# Fitting an antibody to the helices of HicA

An asparagine on the first helix of HicA, a gammaproteobacterial toxin from a toxin-antitoxin system, sits at the centre of this site. One light-chain loop of an antibody Fv rests against it, and another hydrogen-bonds to it.

Target: MTKIIYTNVITAFKGAGTSMRCQEAKALLRKLDFELKDGRRGGHKVYTHPHIASFTSGSLNCDHGRNPEIKKPYIKKIIKVLEKYENELVKYLEKRNE

Starting antibody: VH: QVQLQESGPGLVKPSETLSLTCTVSGFSSSDYYDHWVRQAPGKGLEWLGVITYKGNAGYNTPFTSRLTISVDTSKNQFSLKLSSVTAADTAVYYCARSIDFALDHWGQGTLVTVSS VL: EIVLTQSPDFQSVTPKEKVTITCRASQSVVNLLHWYQQKPDQSPKLLIKHATGLVSGIPSRFSGSGSGTDFTLTINSLEAEDAATYYCQQTYGVRSTFGQGTKLEIK

Here is the predicted structure of the unmutated complex.
């Protein structure tokens, strides 16, 4: 059930409220095989997808501290990316399970 | 409002196939997922599997060899077949529907007893 | 497989007291954790979804908290009708699982 994985990820972001722990946001994106690159200090991260040619990149910022979080504006941007590329992601996941 | 109702035989002999149908009434305006969950007498809930309206199914690991879930959208029905049953398959069987896998619509449940 | 362990298995409680039930996951489920109430001879009823989201029509005395591996269902002022068995469910994994249940009875 490849759409199950997509649905689990997007509903987790939609259910997050005002923030989410950064490590959990990264784990969710990795379930869809996004690749994350750490930026400079200050928590900037860039995510790409090696198998979705129409998608270039997205970014998020983990705040500084013991348990870094991403804030609602970045959560909304991630949701928009996942919605825009839903069909491509689901088709990619179907091929991955072959 | 969505309503679900299980139907099928309440008694099944060992080694035979347990077959149940869930009839769904009401309207859903979004994509949905249909589930089977069971509960042995005095025990907890056990998720069996899920199917989409397009017929794509997923099963809990212990059931992958014995369980088939299917859908008939023309009848607003989905069904369960569990082969080679034993007394351990005696349970109340529930059908349920979700949008986000949180099960907000449940049938009333039907007891299936596996006995000689 | 993601295992959900609830605590306690059973609790005898007095009306109007605050009750807490915990659910611990064997690995992070983020916020994909849901709570159900089941009364004898009834179907389960969804109370809380996504760890903290109170479902429409559920009394406000019910609340959920937590993320990752540790989750709590709270009933702030128990009513007699809240005697039931409570289950947590995770939907993070490809295969959903339920906790073993927590039975609440009235003293």
């Amino acid at each position: 059930m490849t759409k199950i994985i997509y649905t689990n990820v997007i509903t987790a972001f939609k259910g997050a409220g005002t923030s989410m722990r950064c490590q959990e946001a990264k784990a969710l994106l990795r379930k869809l095989d996004f690749e994350l690159k750490d930026g400079r200090r200050g928590g900037h991260k860039v995510y790409t997808h090696p198998h979705i040619a129409s998608f270039t990149s997205g970014s998020l910022n983990c705040d500084h501290g013991r348990n870094p979080e991403i804030k609602k504006p970045y959560i909304k941007k991630i949701i928009k990316v996942l919605e825009k590329y839903e069909n491509e992601l689901v088709k990619y996941l179907e091929k991955r399970n072959e | 409002q969505v309503q679900l109702q299980e139907s099928g035989p309440g008694l099944v002999k060992p080694s035979e196939t347990l077959s149940l149908t869930c009839t769904v009434s009401g309207f859903s305006s979004s994509d949905y997922y249909d589930h089977w969950v069971r509960q042995a007498p005095g025990k907890g809930l056990e998720w069996l599997g899920v199917i989409t309206y397009k017929g794509n199914a997923g099963y809990n690991t212990p059931f992958t060899s014995r369980l088939t879930i299917s859908v008939d959208t023309s009848k607003n029905q989905f069904s369960l077949k569990l082969s080679s049953v034993t007394a351990a398959d005696t349970a109340v069987y529930y059908c349920a529907r979700s949008i986000d896998f949180a099960l907000d619509h449940w049938g009333q449940g039907t007891l299936v007893t596996v006995s000689s | 497989e993601i295992v959900l362990t609830q605590s306690p298995d059973f609790q005898s409680v007095t009306p109007k007291e605050k009750v807490t039930i915990t659910c611990r996951a064997s690995q992070s489920v983020v916020n994909l954790l849901h709570w159900y109430q089941q009364k004898p001879d009834q179907s389960p009823k969804l109370l809380i979804k996504h760890a903290t989201g109170l479902v429409s029509g559920i009394p406000s005395r019910f609340s959920g908290s937590g993320s990752g591996t540790d989750f709590t269902l709270t009933i702030n002022s128990l009513e007699a009708e809240d005697a039931a068995t409570y289950y947590c469910q995770q939907t993070y994994g490809v295969r959903s699982t339920f906790g073993q249940g927590t039975k609440l009875e009235i003293k």

Every structure and binding effect here is a prediction model's plausible guess, and none is measured. Numbering is sequential along each chain. Antibody residues are marked VH or VL, and unmarked residues are HicA's. Each mutant is compared with the parent sequence, the best design up to that point.

## The light-chain loops and CDR-H2

The first mutant combines VL Asn31Trp in CDR-L1 with VL Thr91Ser in CDR-L3. The asparagine hydrogen-bonds to the backbone of Ala12 and Gly15, while the threonine's backbone bonds to Asn8. Computed binding goes down, and both edits are dropped. No reliable pose emerges. Tryptophan may be too bulky so near the helix, but the two effects cannot be separated.

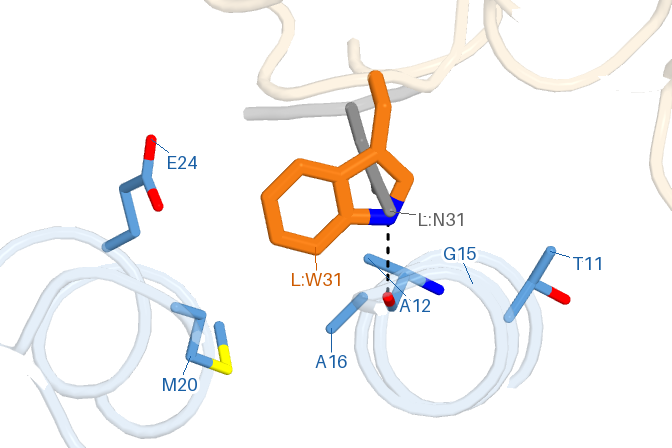
VL Asn31Trp is shown with the old side chain gray, the new one orange, and target residues including Ala12 and Gly15 blue. Only one of the repeated predictions is pictured each time, with dashes for its possible hydrogen bonds; the text counts only contacts that most of the models share.

VH Thr52Asp and VH Tyr53Asp replace CDR-H2 residues that have no consistent contact with HicA. This mutant is predicted to bind better and becomes the parent sequence. Neither aspartate makes a steady contact either, so contacts do not explain the gain. Longer-range attraction to the lysine-rich target is one possibility.

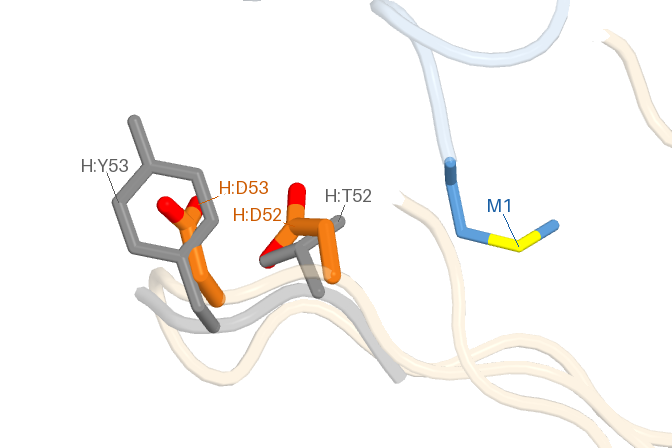
VH Thr52Asp and VH Tyr53Asp are shown with target Met1.

VL Gly93Ser adds a small polar side chain where CDR-L3 grazes Asn8. Predicted binding is essentially unchanged, so the parent sequence stays. Serine also only grazes Asn8, and a new contact between VL Val94 and Ile4 brings no evident benefit.

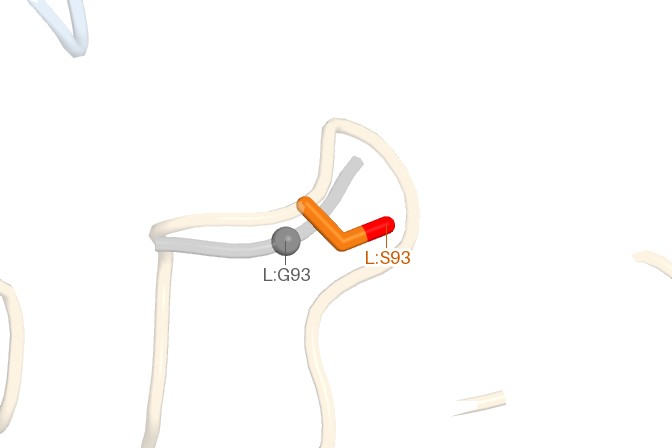
VL Gly93Ser is shown with no target residue close enough to draw.

VL Asn31Ser shortens the side chain that bonds to the backbone of Ala12 and Gly15. The edit is expected to reduce affinity and is discarded. The pose shifts, leaving serine brushing Arg21 and Glu24. CDR-H2 gains contacts with Lys3 and Ile4, but VH Asp31 loses its salt bridge to Lys3, VH Tyr33 its hydrogen bond to Thr7, and VL Val30 its contact with Leu28. The asparagine's amide probably helps position the whole antibody.

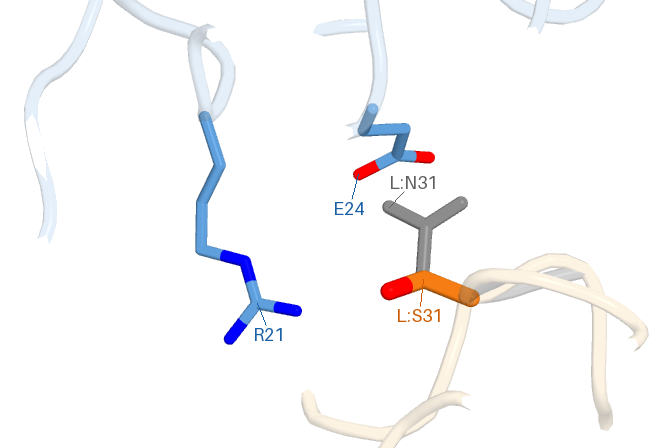
VL Asn31Ser is shown near target Arg21 and Glu24, with the old binder laid onto the new pose.

## CDR-L3 and CDR-H3 around Asn8

VL Thr91Ile is paired with VL Gly93Ser. Both original residues meet Asn8, the threonine through a backbone hydrogen bond and the glycine only faintly. Computed binding goes up, and both edits are carried forward. The backbone bond survives, the serine makes no steady contact, and VH Val50 reaches Met1, while CDR-H3 loses contacts with Thr7, Asn8 and Thr11. Since the serine alone makes little difference, isoleucine is the likelier cause. It keeps threonine's branched shape but is more hydrophobic.

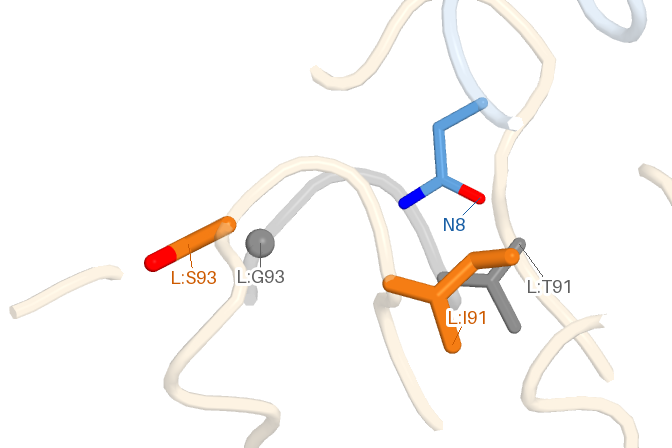
VL Thr91Ile and VL Gly93Ser are shown with target Asn8.

VH Phe101Gly removes a CDR-H3 ring that lies against Met1 and Ile4. Predicted binding is stronger, and glycine joins the parent sequence. It scarcely reaches Asn8, but VH Tyr33 now presses on Thr7 and VH Asp100 on Thr11, although VH Asp31 approaches the similarly charged Glu86. Removing the ring may let its neighbours settle against the helix.

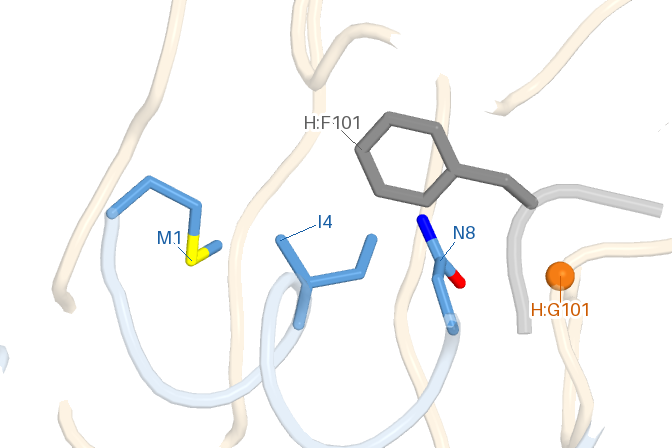
VH Phe101Gly is shown with target Met1, Ile4 and Asn8.

## Where the light chain spans two helices

VL Leu32Phe puts an aromatic ring in CDR-L1, where leucine touches Asn8 and Ala12. The mutant is predicted to bind far worse and is set aside. Phenylalanine keeps those contacts and adds Val9 and Leu28, but VL Asn31 no longer packs against Ala12. A rigid ring may wedge its neighbour away, so touching more residues need not mean fitting better.

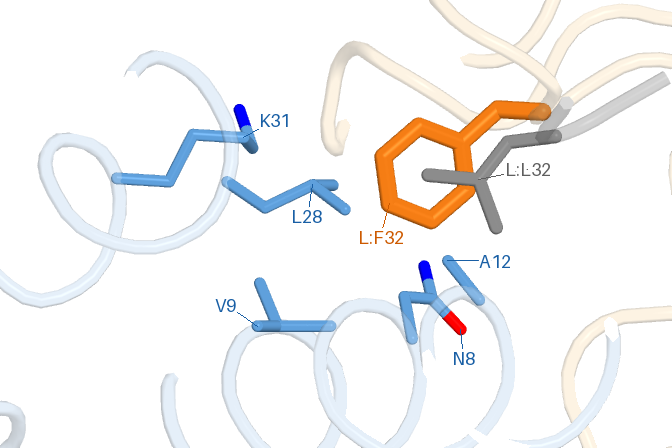
VL Leu32Phe is shown among target Asn8, Val9, Ala12 and Leu28.

VL Tyr92Lys replaces a CDR-L3 tyrosine that leans on Lys31 and makes a backbone hydrogen bond to it. Computed binding goes down sharply, so tyrosine stays. The mutant cannot be placed with confidence. Plausibly, a ring suits the hydrocarbon stretch of Lys31, whereas another positive charge repels it.

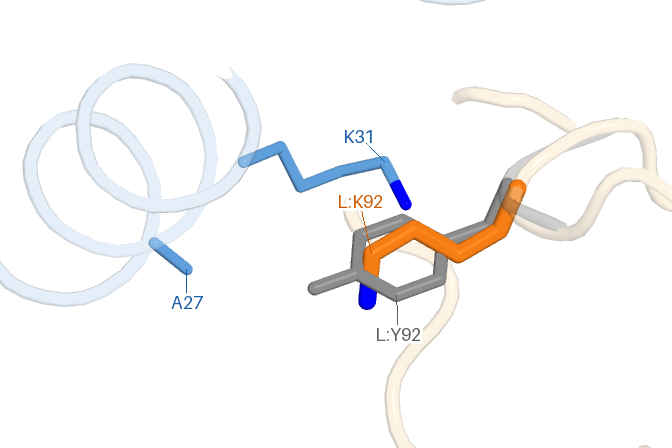
VL Tyr92Lys is laid onto the earlier design's pose, beside target Ala27 and Lys31.

## Along the first helix

VH Asp100Ser comes together with VL Asn31Tyr. The aspartate rests on Thr11, and the asparagine touches Ala12 and bonds to its backbone. The pair is expected to reduce affinity greatly and is not kept. Serine hardly meets Thr11, tyrosine lies against Met20 and Glu24 instead of Ala12, and VL Leu32 loses Asn8. Either edit could loosen the hold on this helix.

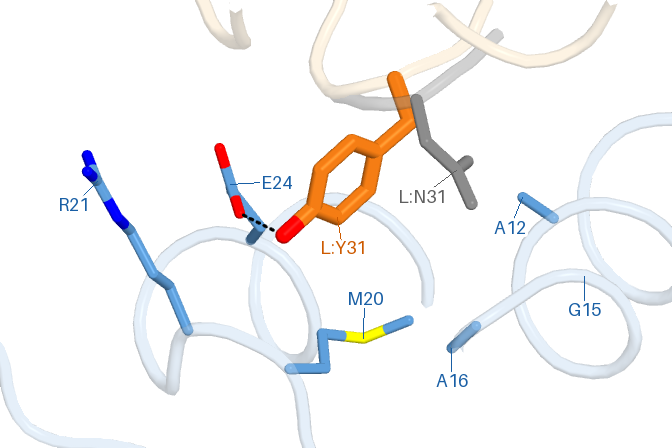
VL Asn31Tyr is shown with target Ala12, Gly15, Met20 and Glu24.

VL Ile91Tyr enlarges a residue that now both packs against Asn8 and bonds to it through its own backbone. Predicted binding is weaker, and isoleucine remains. Tyrosine keeps the bond but packs against Ile4 instead. VL Val94 loses Ile4, and VH Asp52 loses a contact it has by now formed with Met1. The ring probably crowds this area.

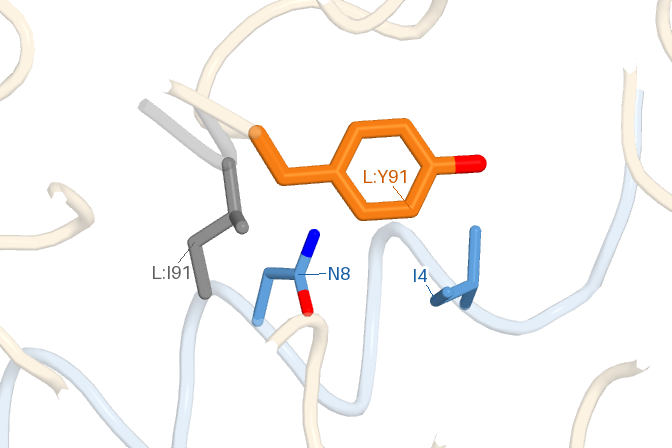
VL Ile91Tyr is shown with target Ile4 and Asn8.

## The edges of the site

VH Gly58Tyr, at a CDR-H2 position that just brushes Met1, is combined with VL Asn31Tyr, which removes the amide bonded to Ala12. Computed binding goes down steeply, and neither is retained. The VH tyrosine meets Met1 and the VL tyrosine Ala16. VH Lys54 gains a salt bridge to Glu94 and VL Ser28 a hydrogen bond to Glu24, but heavy-chain packing against Thr7 and Thr11 is lost. Peripheral gains apparently cannot replace central contacts.

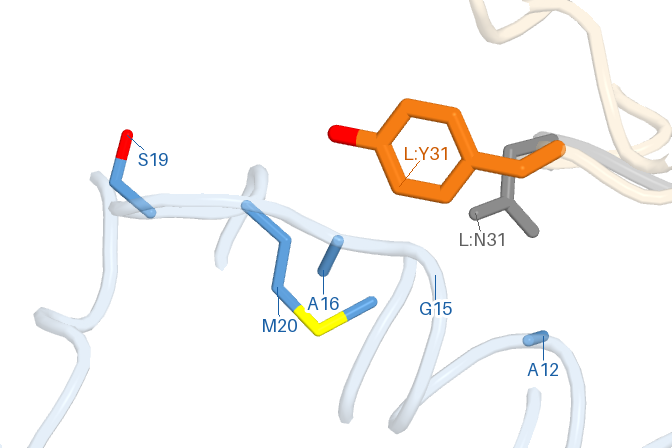
VL Asn31Tyr is shown with target Ala12, Gly15 and Ala16.

VH Asp52Trp and VL Val30Asn alter an aspartate touching Met1 and a CDR-L1 valine lying against Glu24 and Leu28. This mutant is predicted to bind much worse, leaving the parent sequence unchanged. With no dependable pose, the cause is uncertain. Bulk and lost charge in CDR-H2 could matter, as could a polar amide beside Leu28.

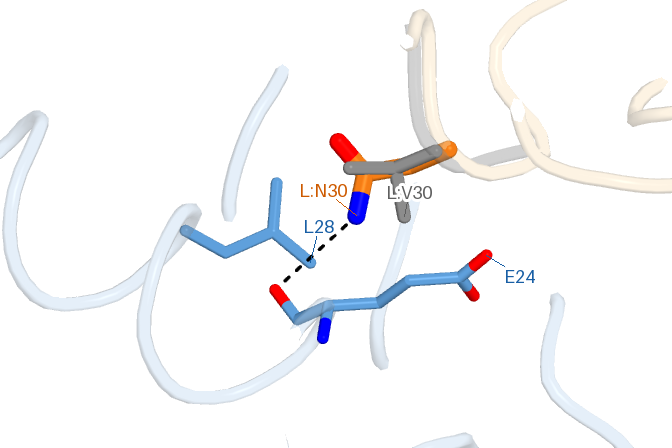
VL Val30Asn is shown with target Glu24 and Leu28.

## The surface from Asn8 to Gly15

VH Gly101Gln puts a side chain back where glycine skims Asn8. Predicted binding is far weaker, so glycine stays. Glutamine packs against Asn8 and VH Val50 gains Ile4, which does not explain the drop. Since glycine outperforms both phenylalanine and glutamine, the loop may need its small size or backbone freedom.

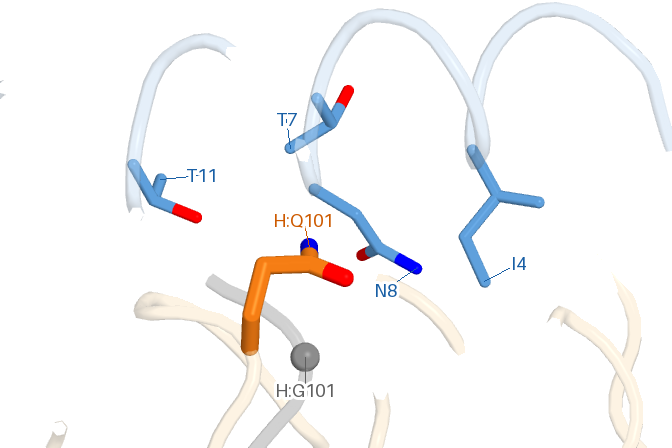
VH Gly101Gln is shown with target Ile4, Thr7, Asn8 and Thr11.

VH Asp52Leu accompanies VL His50Trp in CDR-L2. The aspartate touches Met1, while the histidine hydrogen-bonds to Thr11 and lies against Thr11 and Gly15. Together they are expected to reduce affinity severely, and both are dropped. Leucine adds Ile4 and tryptophan adds Ala12, but the histidine's hydrogen bond is gone. VL Asn31 lets go of Ala12, and VL Leu32 trades Asn8 for Leu28. The larger ring may displace CDR-L1, though neither edit is tested alone.

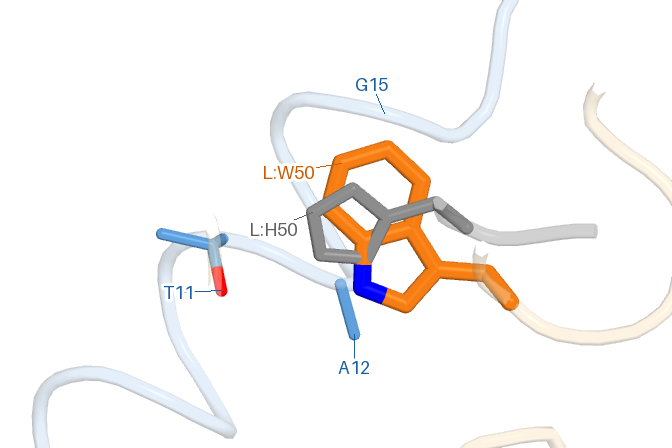
VL His50Trp is shown with target Thr11, Ala12 and Gly15.

VL Leu32Met exchanges the branched side chain on Asn8 and Ala12 for an unbranched one. The edit is expected to enhance affinity and is kept. Methionine adds Val9 and Leu28, just as phenylalanine does, but VL Asn31 stays against Ala12. VH Asp31 and VH Tyr33 also gain contacts with Lys3, and VH Val50 with Ile4. Flexibility probably lets methionine fill the space between the helices without disturbing its neighbour.

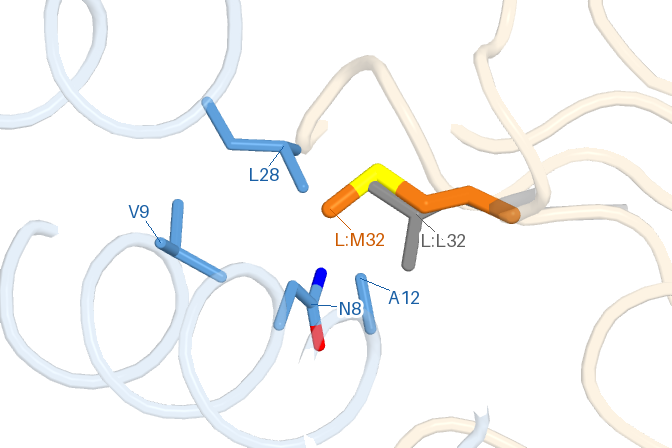
VL Leu32Met is shown among target Asn8, Val9, Ala12 and Leu28.

## The whole interface

The best design carries VH Thr52Asp, Tyr53Asp and Phe101Gly, with VL Leu32Met, Thr91Ile and Gly93Ser. It is predicted to bind far better than the starting antibody.

Final antibody: VH: QVQLQESGPGLVKPSETLSLTCTVSGFSSSDYYDHWVRQAPGKGLEWLGVIDDKGNAGYNTPFTSRLTISVDTSKNQFSLKLSSVTAADTAVYYCARSIDGALDHWGQGTLVTVSS VL: EIVLTQSPDFQSVTPKEKVTITCRASQSVVNMLHWYQQKPDQSPKLLIKHATGLVSGIPSRFSGSGSGTDFTLTINSLEAEDAATYYCQQIYSVRSTFGQGTKLEIK

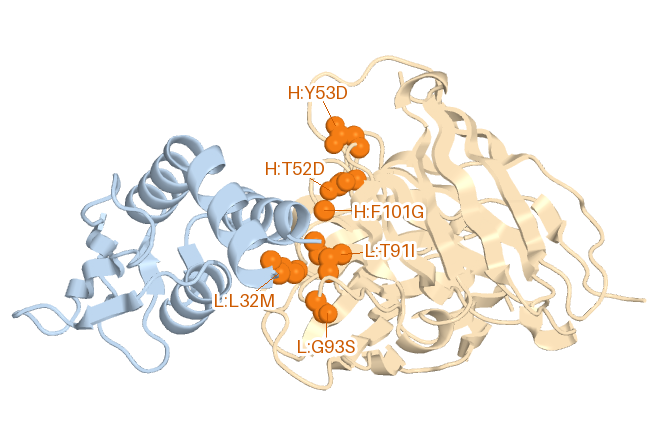
The final complex is shown with the target pale blue, the binder pale orange, and side chains that differ from the start as orange spheres.

The predictions favor a close fit along HicA's first helix, secured by hydrogen bonds from VL Asn31 to the Ala12 backbone, from VL His50 to Thr11, and from the backbone of the hydrophobic VL Ile91 to Asn8. A flexible nonpolar residue suits VL position 32, while VL Val30 and the aromatic VL Tyr92 cover the second helix.

In the heavy chain, the favored arrangement has VH Asp31 paired with Lys3, VH Tyr33 on Ile4 and Thr7, VH Asp100 beside Thr11, an acidic pair in CDR-H2, and glycine at VH position 101. The predictions argue against replacing VL Asn31, placing rings at VL positions 32 or 91, setting a positive charge opposite Lys31, or adding contacts at the expense of the central hydrogen bonds.